The target is the epsilon subunit from the F1 sector of membrane-bound ATP synthase, from Pseudomonadota.

Target sequence, possibly a single domain: MQPGSVTVLADTAIRGQDLDEARALEAKRKAEEHIKSSHGDVDYAQASAELAKAIAKLRVIELTKKAM

Starting antibody Fv, numbered sequentially along each chain: VH: QVQLVQSGAEVKKPGSSVKVSCKASGGTFSNFAIGWVRQAPGQGLEWVGSVITAFGETNYARKFQGRVTITADKSSNIAYMELTSLRFEDTAVYYCARLNIVSFSLSSGSIHYAMFVWGQGTTVTVSS VL: QSALTQPPSASGSPGQSVTISCTGTYNDDRGWDALSWYQQHAGKVPKLMIFEVSYRPSGVPDRFSGSKSGNTASLTVSGLQAEDEADYYCSSNTGDNGITVFGGGTKLTVL

Backbone model:
Amino acid sequence: MQPGSVTVLADTAIRGQDLDEARALEAKRKAEEHIKSSHGDVDYAQASAELAKAIAKLRVIELTKKAM
Amino acid sequence: QVQLVQSGAEVKKPGSSVKVSCKASGGTFSNFAIGWVRQAPGQGLEWVGSVITAFGETNYARKFQGRVTITADKSSNIAYMELTSLRFEDTAVYYCARLNIVSFSLSSGSIHYAMFVWGQGTTVTVSS
Amino acid sequence: QSALTQPPSASGSPGQSVTISCTGTYNDDRGWDALSWYQQHAGKVPKLMIFEVSYRPSGVPDRFSGSKSGNTASLTVSGLQAEDEADYYCSSNTGDNGITVFGGGTKLTVL
Repeated sequence: MQPGSVTVLADTAIRGQDLDEARALEAKRKAEEHIKSSHGDVDYAQASAELAKAIAKLRVIELTKKAM
Repeated sequence: QVQLVQSGAEVKKPGSSVKVSCKASGGTFSNFAIGWVRQAPGQGLEWVGSVITAFGETNYARKFQGRVTITADKSSNIAYMELTSLRFEDTAVYYCARLNIVSFSLSSGSIHYAMFVWGQGTTVTVSS
Repeated sequence: QSALTQPPSASGSPGQSVTISCTGTYNDDRGWDALSWYQQHAGKVPKLMIFEVSYRPSGVPDRFSGSKSGNTASLTVSGLQAEDEADYYCSSNTGDNGITVFGGGTKLTVL
């Protein structure tokens, strides 16, 4: 009587990966919005570094999805 | 504020090599990308190539393939462009520029860059 | 295979608007979103004026604007001033392996 337990664990792992992806997508959106802002002083080096981190995470998530 | 300081002018003979340095301040190489652009006297801007350390990538314009090597030293925040087998037509000002990522296309996987900060340029003269 | 074509020159009188074109042949749509414009005064280093077709970096006056239609990007300089006299280059970083290319440049003369 263990199939329900395995299903719950697999579903939890999938939901965790979806949350990680959502955080990476939000980080991407915020960095791009900041870079493209028409106002204030923008630290382009810092904002681009944040975008690079988000891209790296999104690429890892995409590779993990393909391996599954 | 990021600043790029390049090495001094060089006078070289045909067939020799030149190595131009570009020191960055205000950032780290982990997210650092440097492009190299040259300009011959009276001519336009010409892409040479880049190093993009965040993704382990180098990029060389086809014209320079086999003659150019672009590297970066993370510990010193210095990038280098070495051009070998120099010719008279390699006489130019060589600029380094910080490549900043400005967007990422999820559908195509393309990373888009722009050159926000430029070094002062290094004049390389190839003369007998 | 990407190539960017610009007119060799453009001119306008103070207070007028001038538009500089950049026409490309692209194999995909990545080139149009990655297109930038650089200003270079005589004897000076280039300066980024527009990135991603239409966005201005901090400190660039709003009289500089960018747009695209079909395979042609445009830089428009409104309210032309004497200091706008410079060479202008379009650039894209799409195509084979993200290789950057420049247009041939446009010399803008303020009459």

Every structure here, and every rise, fall or tie in affinity, is computed rather than measured.

## Trial 1: heavy 103, light 51

Problem: What happens with S to Y at heavy position 103 and F to I at light position 51?

Solution: Predicted affinity falls sharply. Heavy S103 grazed target E32, K36 and L51, while light F51 rested against target I35 and K36. The variant cannot be placed reliably, so crowding by tyrosine is only a guess.

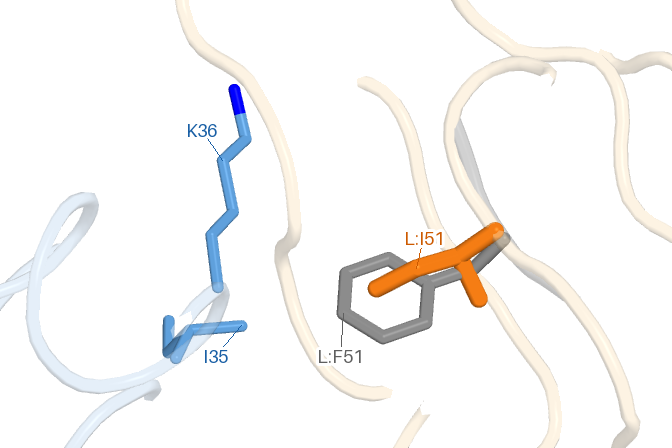
Light F to I at position 51 is overlaid on the parent pose near target I35 and K36, with the old side chain gray, the new orange and the target blue. Throughout, dashed lines are the polar contacts of just the one model drawn; the text follows the consensus of the predictions, so the two can differ.

## Trial 2: heavy 104, light 94

Problem: How do F to Y at heavy position 104 and T to S at light position 94 fare?

Solution: They come out ahead in the prediction, giving a new parent sequence. Like phenylalanine, heavy Y104 lies against target K28, I55 and L58, with backbone hydrogen bonds to K28 and E32. Light 94 has no lasting contact either way, so the contacts leave the gain unexplained.

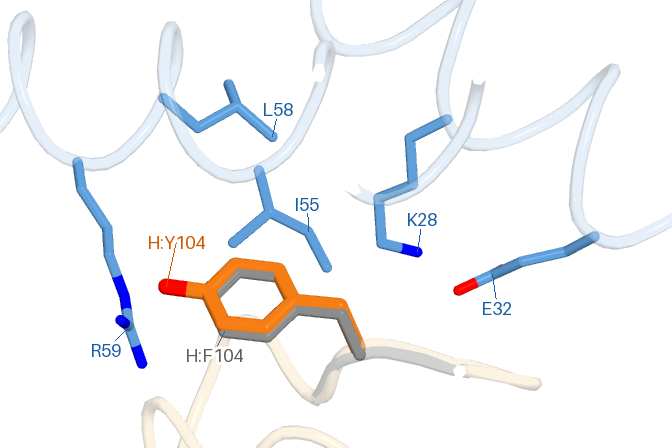
Heavy F to Y at position 104, with target K28, E32, I55, L58 and R59.

## Trial 3: heavy 111, light 51

Problem: What follows from I to M at heavy position 111 and F to L at light position 51?

Solution: Predicted affinity falls steeply. Heavy 111 keeps target I55 but loses R59. Light 51, in the framework, now only brushes target I35, and light E52 loses its salt bridge to target K36. Leucine may cover this patch less well than a broad ring.

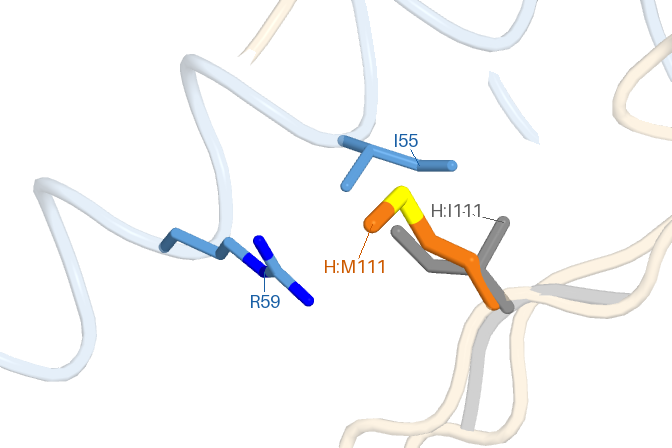
Heavy I to M at position 111, with target I55 and R59.

## Trial 4: heavy 102 and 103

Problem: What do V to G at heavy position 102 and S to R at heavy position 103 do?

Solution: The pair comes out far behind in the prediction. Heavy V102 touched target I35, and heavy S103 touched target E32. Arginine could in principle pair with that glutamate, but no dependable pose emerges. Glycine removes a hydrophobic side chain and may loosen CDR-H3.

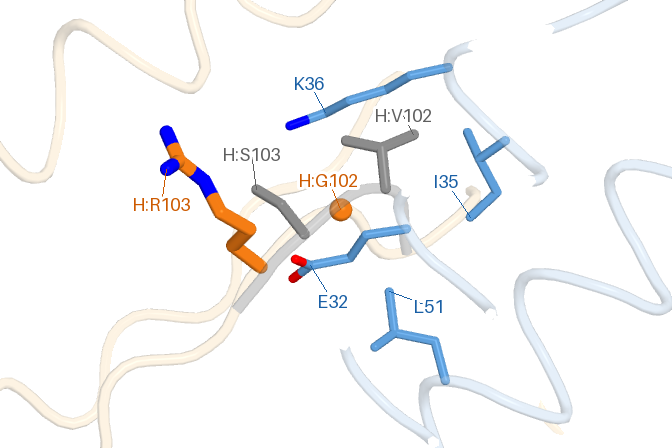
Heavy V to G at position 102 and S to R at position 103, overlaid on the parent pose near target E32, I35, K36 and L51.

## Trial 5: heavy 99 and 101

Problem: What about L to G at heavy position 99 with I to L at heavy position 101?

Solution: Predicted affinity rises, and this becomes the parent sequence. Heavy 99 has no stable contact before or after; heavy L101 preserves the backbone hydrogen bond to target S48 and packing against L51 and A52. Heavy N31 gains target S48 and A52, and heavy Y104 hydrogen-bonds to target R59, though light E52 loses its salt bridge. The loops may simply settle better.

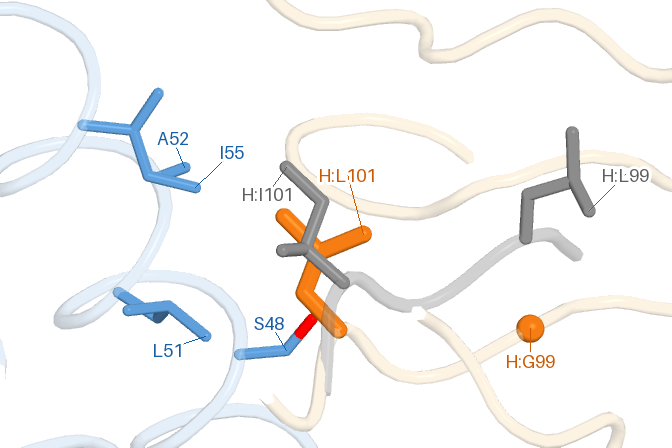
Heavy L to G at position 99 and I to L at position 101, with target S48, L51, A52 and I55.

## Trial 6: heavy 102, light 57

Problem: What is the effect of V to W at heavy position 102 and P to F at light position 57?

Solution: Predicted affinity falls a long way. Heavy W102 still meets target I35, but light 57 loses its faint contact with target Y44. Heavy N100, I111 and F116 also lose contacts, suggesting that added bulk disturbs the fit.

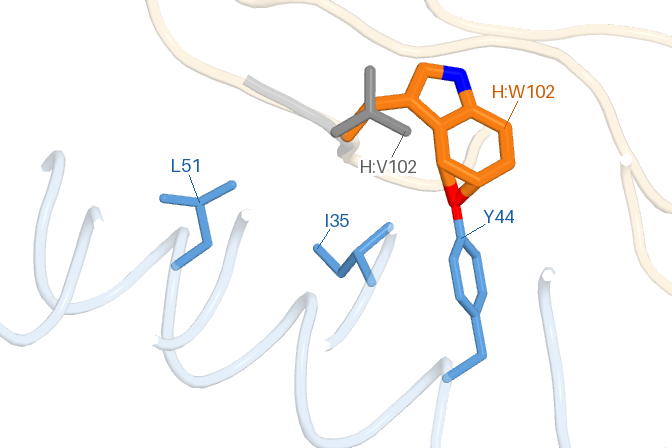
Heavy V to W at position 102, with target I35, Y44 and L51.

## Trial 7: heavy 104 and 106

Problem: Where do Y to N at heavy position 104 and L to W at heavy position 106 lead?

Solution: The variant lands far behind in the prediction, and its pose shifts. Heavy N104 only skims target K28 and E32, losing I55, L58 and R59. Heavy 106 leaves target L25 and K28. Small, polar asparagine probably cannot replace the ring, and tryptophan may be too large.

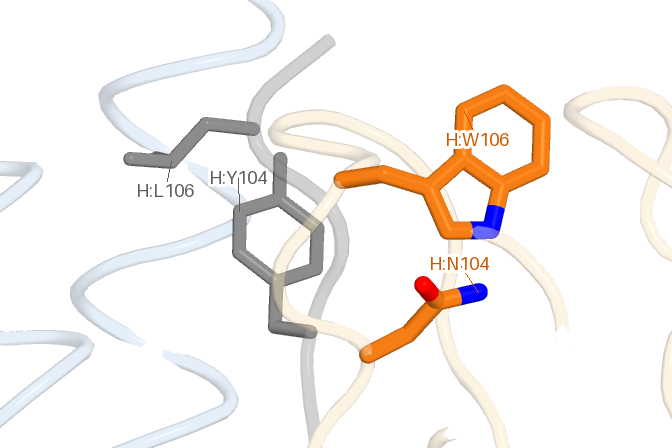
Heavy Y to N at position 104 and L to W at position 106, with the parent laid onto the new pose and no target residue close enough to draw.

## Trial 8: heavy 55 and 104

Problem: How does the design respond to F to R at heavy position 55 and Y to I at heavy position 104?

Solution: Predicted affinity falls heavily. Heavy F55, in CDR-H2, covered target A52, I55 and A56; arginine instead brings positive charge near target R59, probably causing repulsion. Heavy I104 keeps its backbone hydrogen bonds but loses target L58 and R59, and the pose moves.

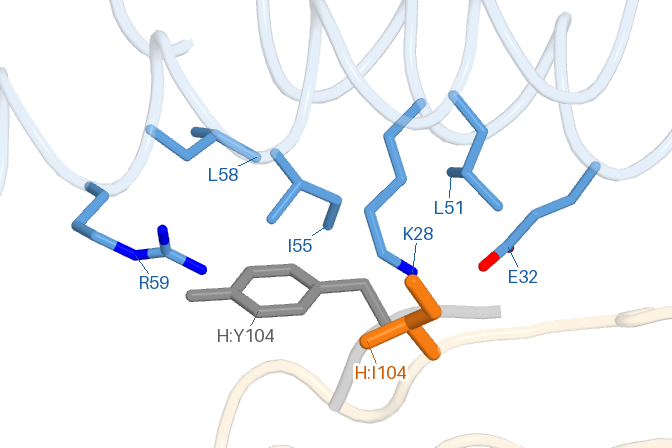
Heavy Y to I at position 104, with target K28, E32, L51, I55, L58 and R59.

## Trial 9: heavy 101 and 106

Problem: What comes of L to I at heavy position 101 and L to P at heavy position 106?

Solution: Predicted affinity holds about level, and the parent sequence stays. Heavy 101 moves its backbone hydrogen bond from target S48 to Y44 and loses A52; heavy 106 keeps target K28 but loses L25. New contacts from heavy N31, F32 and N100 to target Y44 may compensate.

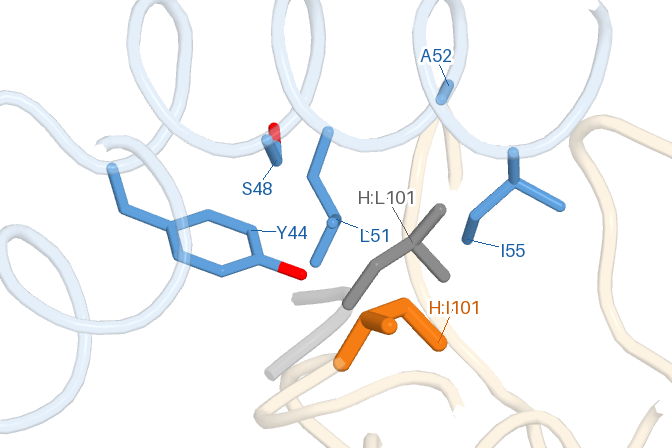
Heavy L to I at position 101, with target Y44, S48, L51, A52 and I55.

## Trial 10: heavy 32, light 93

Problem: What happens with F to H at heavy position 32 and N to Q at light position 93?

Solution: The pair comes out ahead in the prediction and is carried forward. Heavy 32, in CDR-H1, keeps target A45 but releases S48; light 93 has no lasting contact either way. Heavy N100 trades a hydrogen bond for packing against target Y44 and S48, and light S58 gains a hydrogen bond to target G40's backbone. The benefit may be indirect.

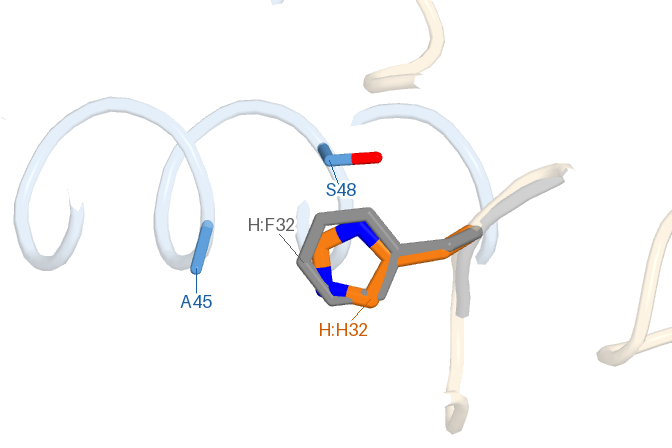
Heavy F to H at position 32, with target A45 and S48.

## Trial 11: heavy 100 and 103

Problem: How do N to L at heavy position 100 and S to A at heavy position 103 fare?

Solution: Predicted affinity falls. Heavy 100 keeps target Y44 but exchanges S48 for A45, while heavy 103 loosens from target E32. Heavy N31 loses target S48 and A52. Both substitutions remove polar groups that may suit these neighbors.

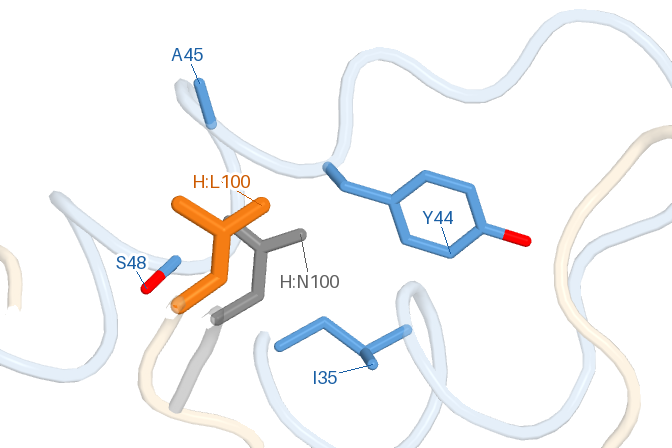
Heavy N to L at position 100, with target I35, Y44, A45 and S48.

## Trial 12: heavy 102 and 109

Problem: What follows from V to K at heavy position 102 and G to S at heavy position 109?

Solution: Predicted affinity falls sharply, and the pose becomes uncertain. Heavy V102 sat against target I35, and heavy G109's backbone hydrogen-bonded to target R59. Charged lysine is plausibly a poor partner for hydrophobic isoleucine.

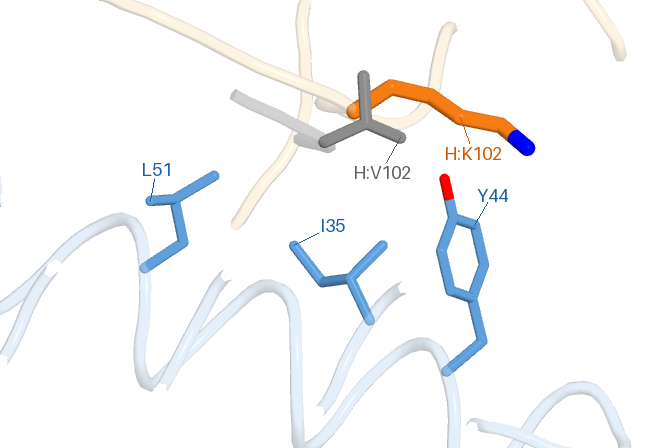
Heavy V to K at position 102, with target I35, Y44 and L51.

## Trial 13: heavy 116, light 51

Problem: What do F to N at heavy position 116 and F to L at light position 51 do?

Solution: They come out behind in the prediction. Heavy 116 lets go of target Y44, and light 51 of target I35 and K36. Heavy N31 and H32 pick up target Y44, apparently without making up for the lost aromatic packing.

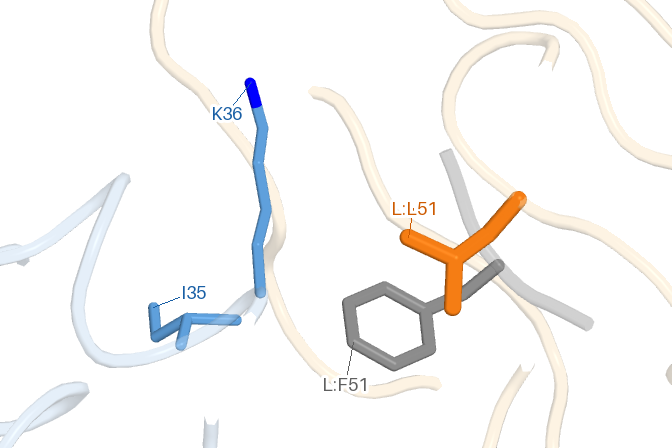
Light F to L at position 51, with target I35 and K36.

## Trial 14: heavy 101 and 104

Problem: What about L to G at heavy position 101 with Y to F at heavy position 104?

Solution: Predicted affinity falls steeply, with no trustworthy pose. The starting design docked with heavy F104, so suspicion rests on glycine, which removes the side chain that lay against target L51 and A52.

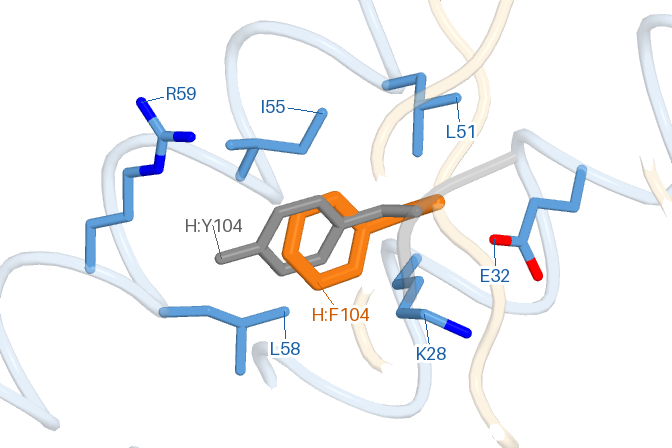
Heavy Y to F at position 104, overlaid on the parent pose near target K28, E32, I55, L58 and R59.

## Trial 15: heavy 111, light 58

Problem: What is the effect of I to V at heavy position 111 and S to A at light position 58?

Solution: Predicted affinity is essentially unchanged, so the parent sequence remains. Heavy V111 retains target I55 but not R59. Light A58 gives up serine's hydrogen bonds to target G40 and Y44, keeps its backbone bond to Y44 and touches H39. The hydroxyl seems dispensable.

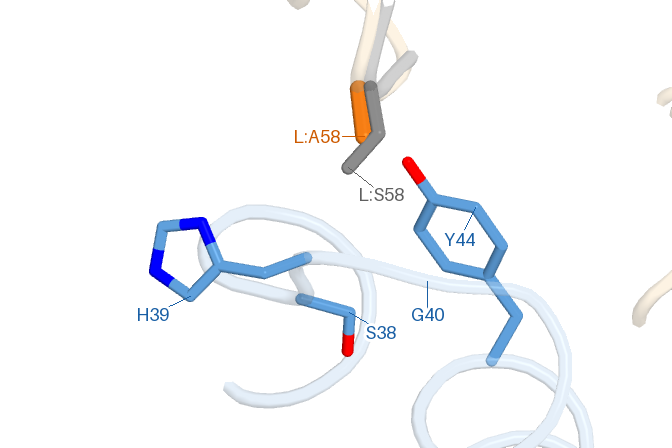
Light S to A at position 58, with target S38, H39, G40 and Y44.

## Trial 16: heavy 100 and 109

Problem: Where do N to L at heavy position 100 and G to S at heavy position 109 lead?

Solution: The variant comes out behind in the prediction. Heavy S109 keeps the backbone bond to target R59 and adds a hydrogen bond to E62. However, heavy 100 loses target S48, and heavy N31 loses target S48 and A52. Those losses echo trial 11, pointing toward leucine.

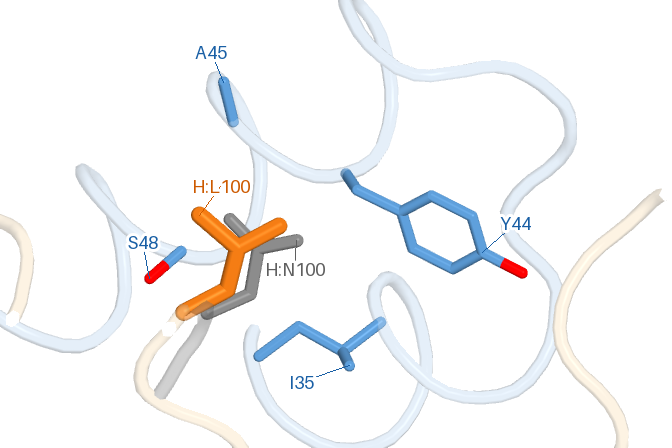
Heavy N to L at position 100, with target I35, Y44, A45 and S48.

## Trial 17: heavy 106, light 51

Problem: What comes of L to M at heavy position 106 and F to L at light position 51?

Solution: Predicted affinity falls. Heavy M106 keeps target L25 and K28 and also reaches L58, but light 51 again loses target I35 and K36. That recurring loss is the likelier cause, though it is never tested alone.

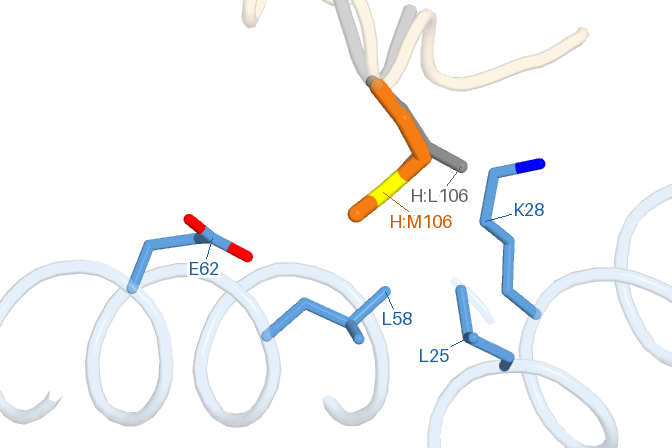
Heavy L to M at position 106, with target L25, K28, L58 and E62.

## Trial 18: heavy 109 and 111

Problem: How do G to E at heavy position 109 and I to A at heavy position 111 fare?

Solution: They come out far behind in the prediction. Despite its opposite charge, heavy E109 only grazes target R59 and K66, losing glycine's backbone bond. Heavy A111 loses target I55 and R59, probably because it is too short.

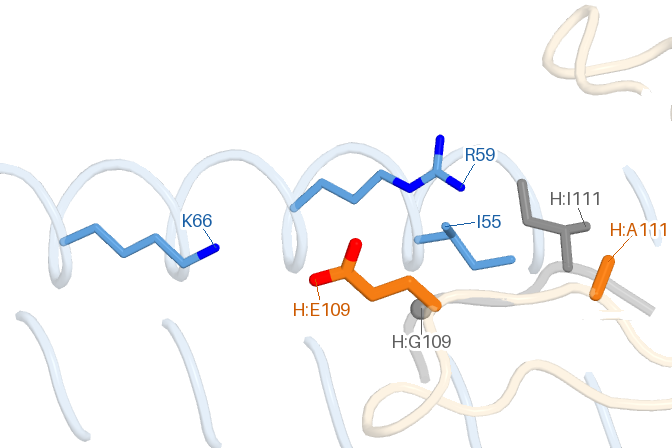
Heavy G to E at position 109 and I to A at position 111, with target I55, R59 and K66.

## What the predictions favor

The best design combines the substitutions of trials 2, 5 and 10. It has a confidently modelled interface and comes out far ahead of the start in predicted affinity.

Final sequence: VH: QVQLVQSGAEVKKPGSSVKVSCKASGGTFSNHAIGWVRQAPGQGLEWVGSVITAFGETNYARKFQGRVTITADKSSNIAYMELTSLRFEDTAVYYCARGNLVSYSLSSGSIHYAMFVWGQGTTVTVSS VL: QSALTQPPSASGSPGQSVTISCTGTYNDDRGWDALSWYQQHAGKVPKLMIFEVSYRPSGVPDRFSGSKSGNTASLTVSGLQAEDEADYYCSSQSGDNGITVFGGGTKLTVL

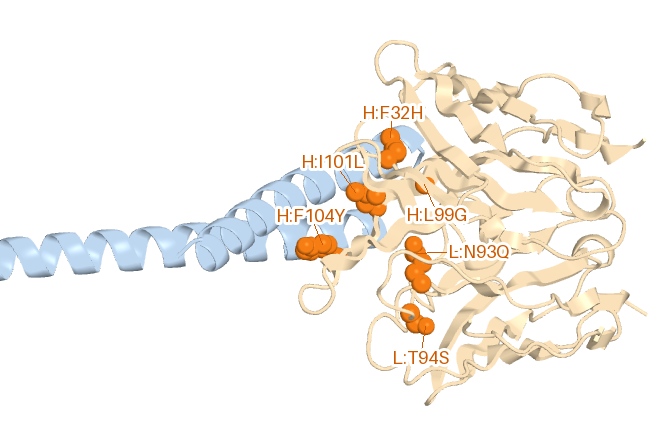
The final complex, with the target pale blue, the binder pale orange and side chains that differ from the start as orange spheres.

Because substitutions came in pairs, individual preferences are inferences. The predictions favor hydrophobic coverage of the target's helices, led by CDR-H3: leucine or isoleucine at heavy 101 against target L51, valine at heavy 102 against target I35, and isoleucine or valine at heavy 111 against target I55. Heavy 104 suits an aromatic ring, probably tyrosine, spanning target K28, I55 and L58 while its backbone bonds to K28 and E32.

Around this core, they favor phenylalanine at heavy 55 for target I55 and A56, at heavy 116 for target Y44, and at light 51 for target I35 and K36. Small polar residues suit heavy 100 and 103, beside target S48 and E32, and glycine suits heavy 109, beside target R59.

They argue against shrinking the hydrophobic anchors to glycine or alanine, adding bulk at heavy 102 or 103, and placing positive charge against target I35 or near target R59.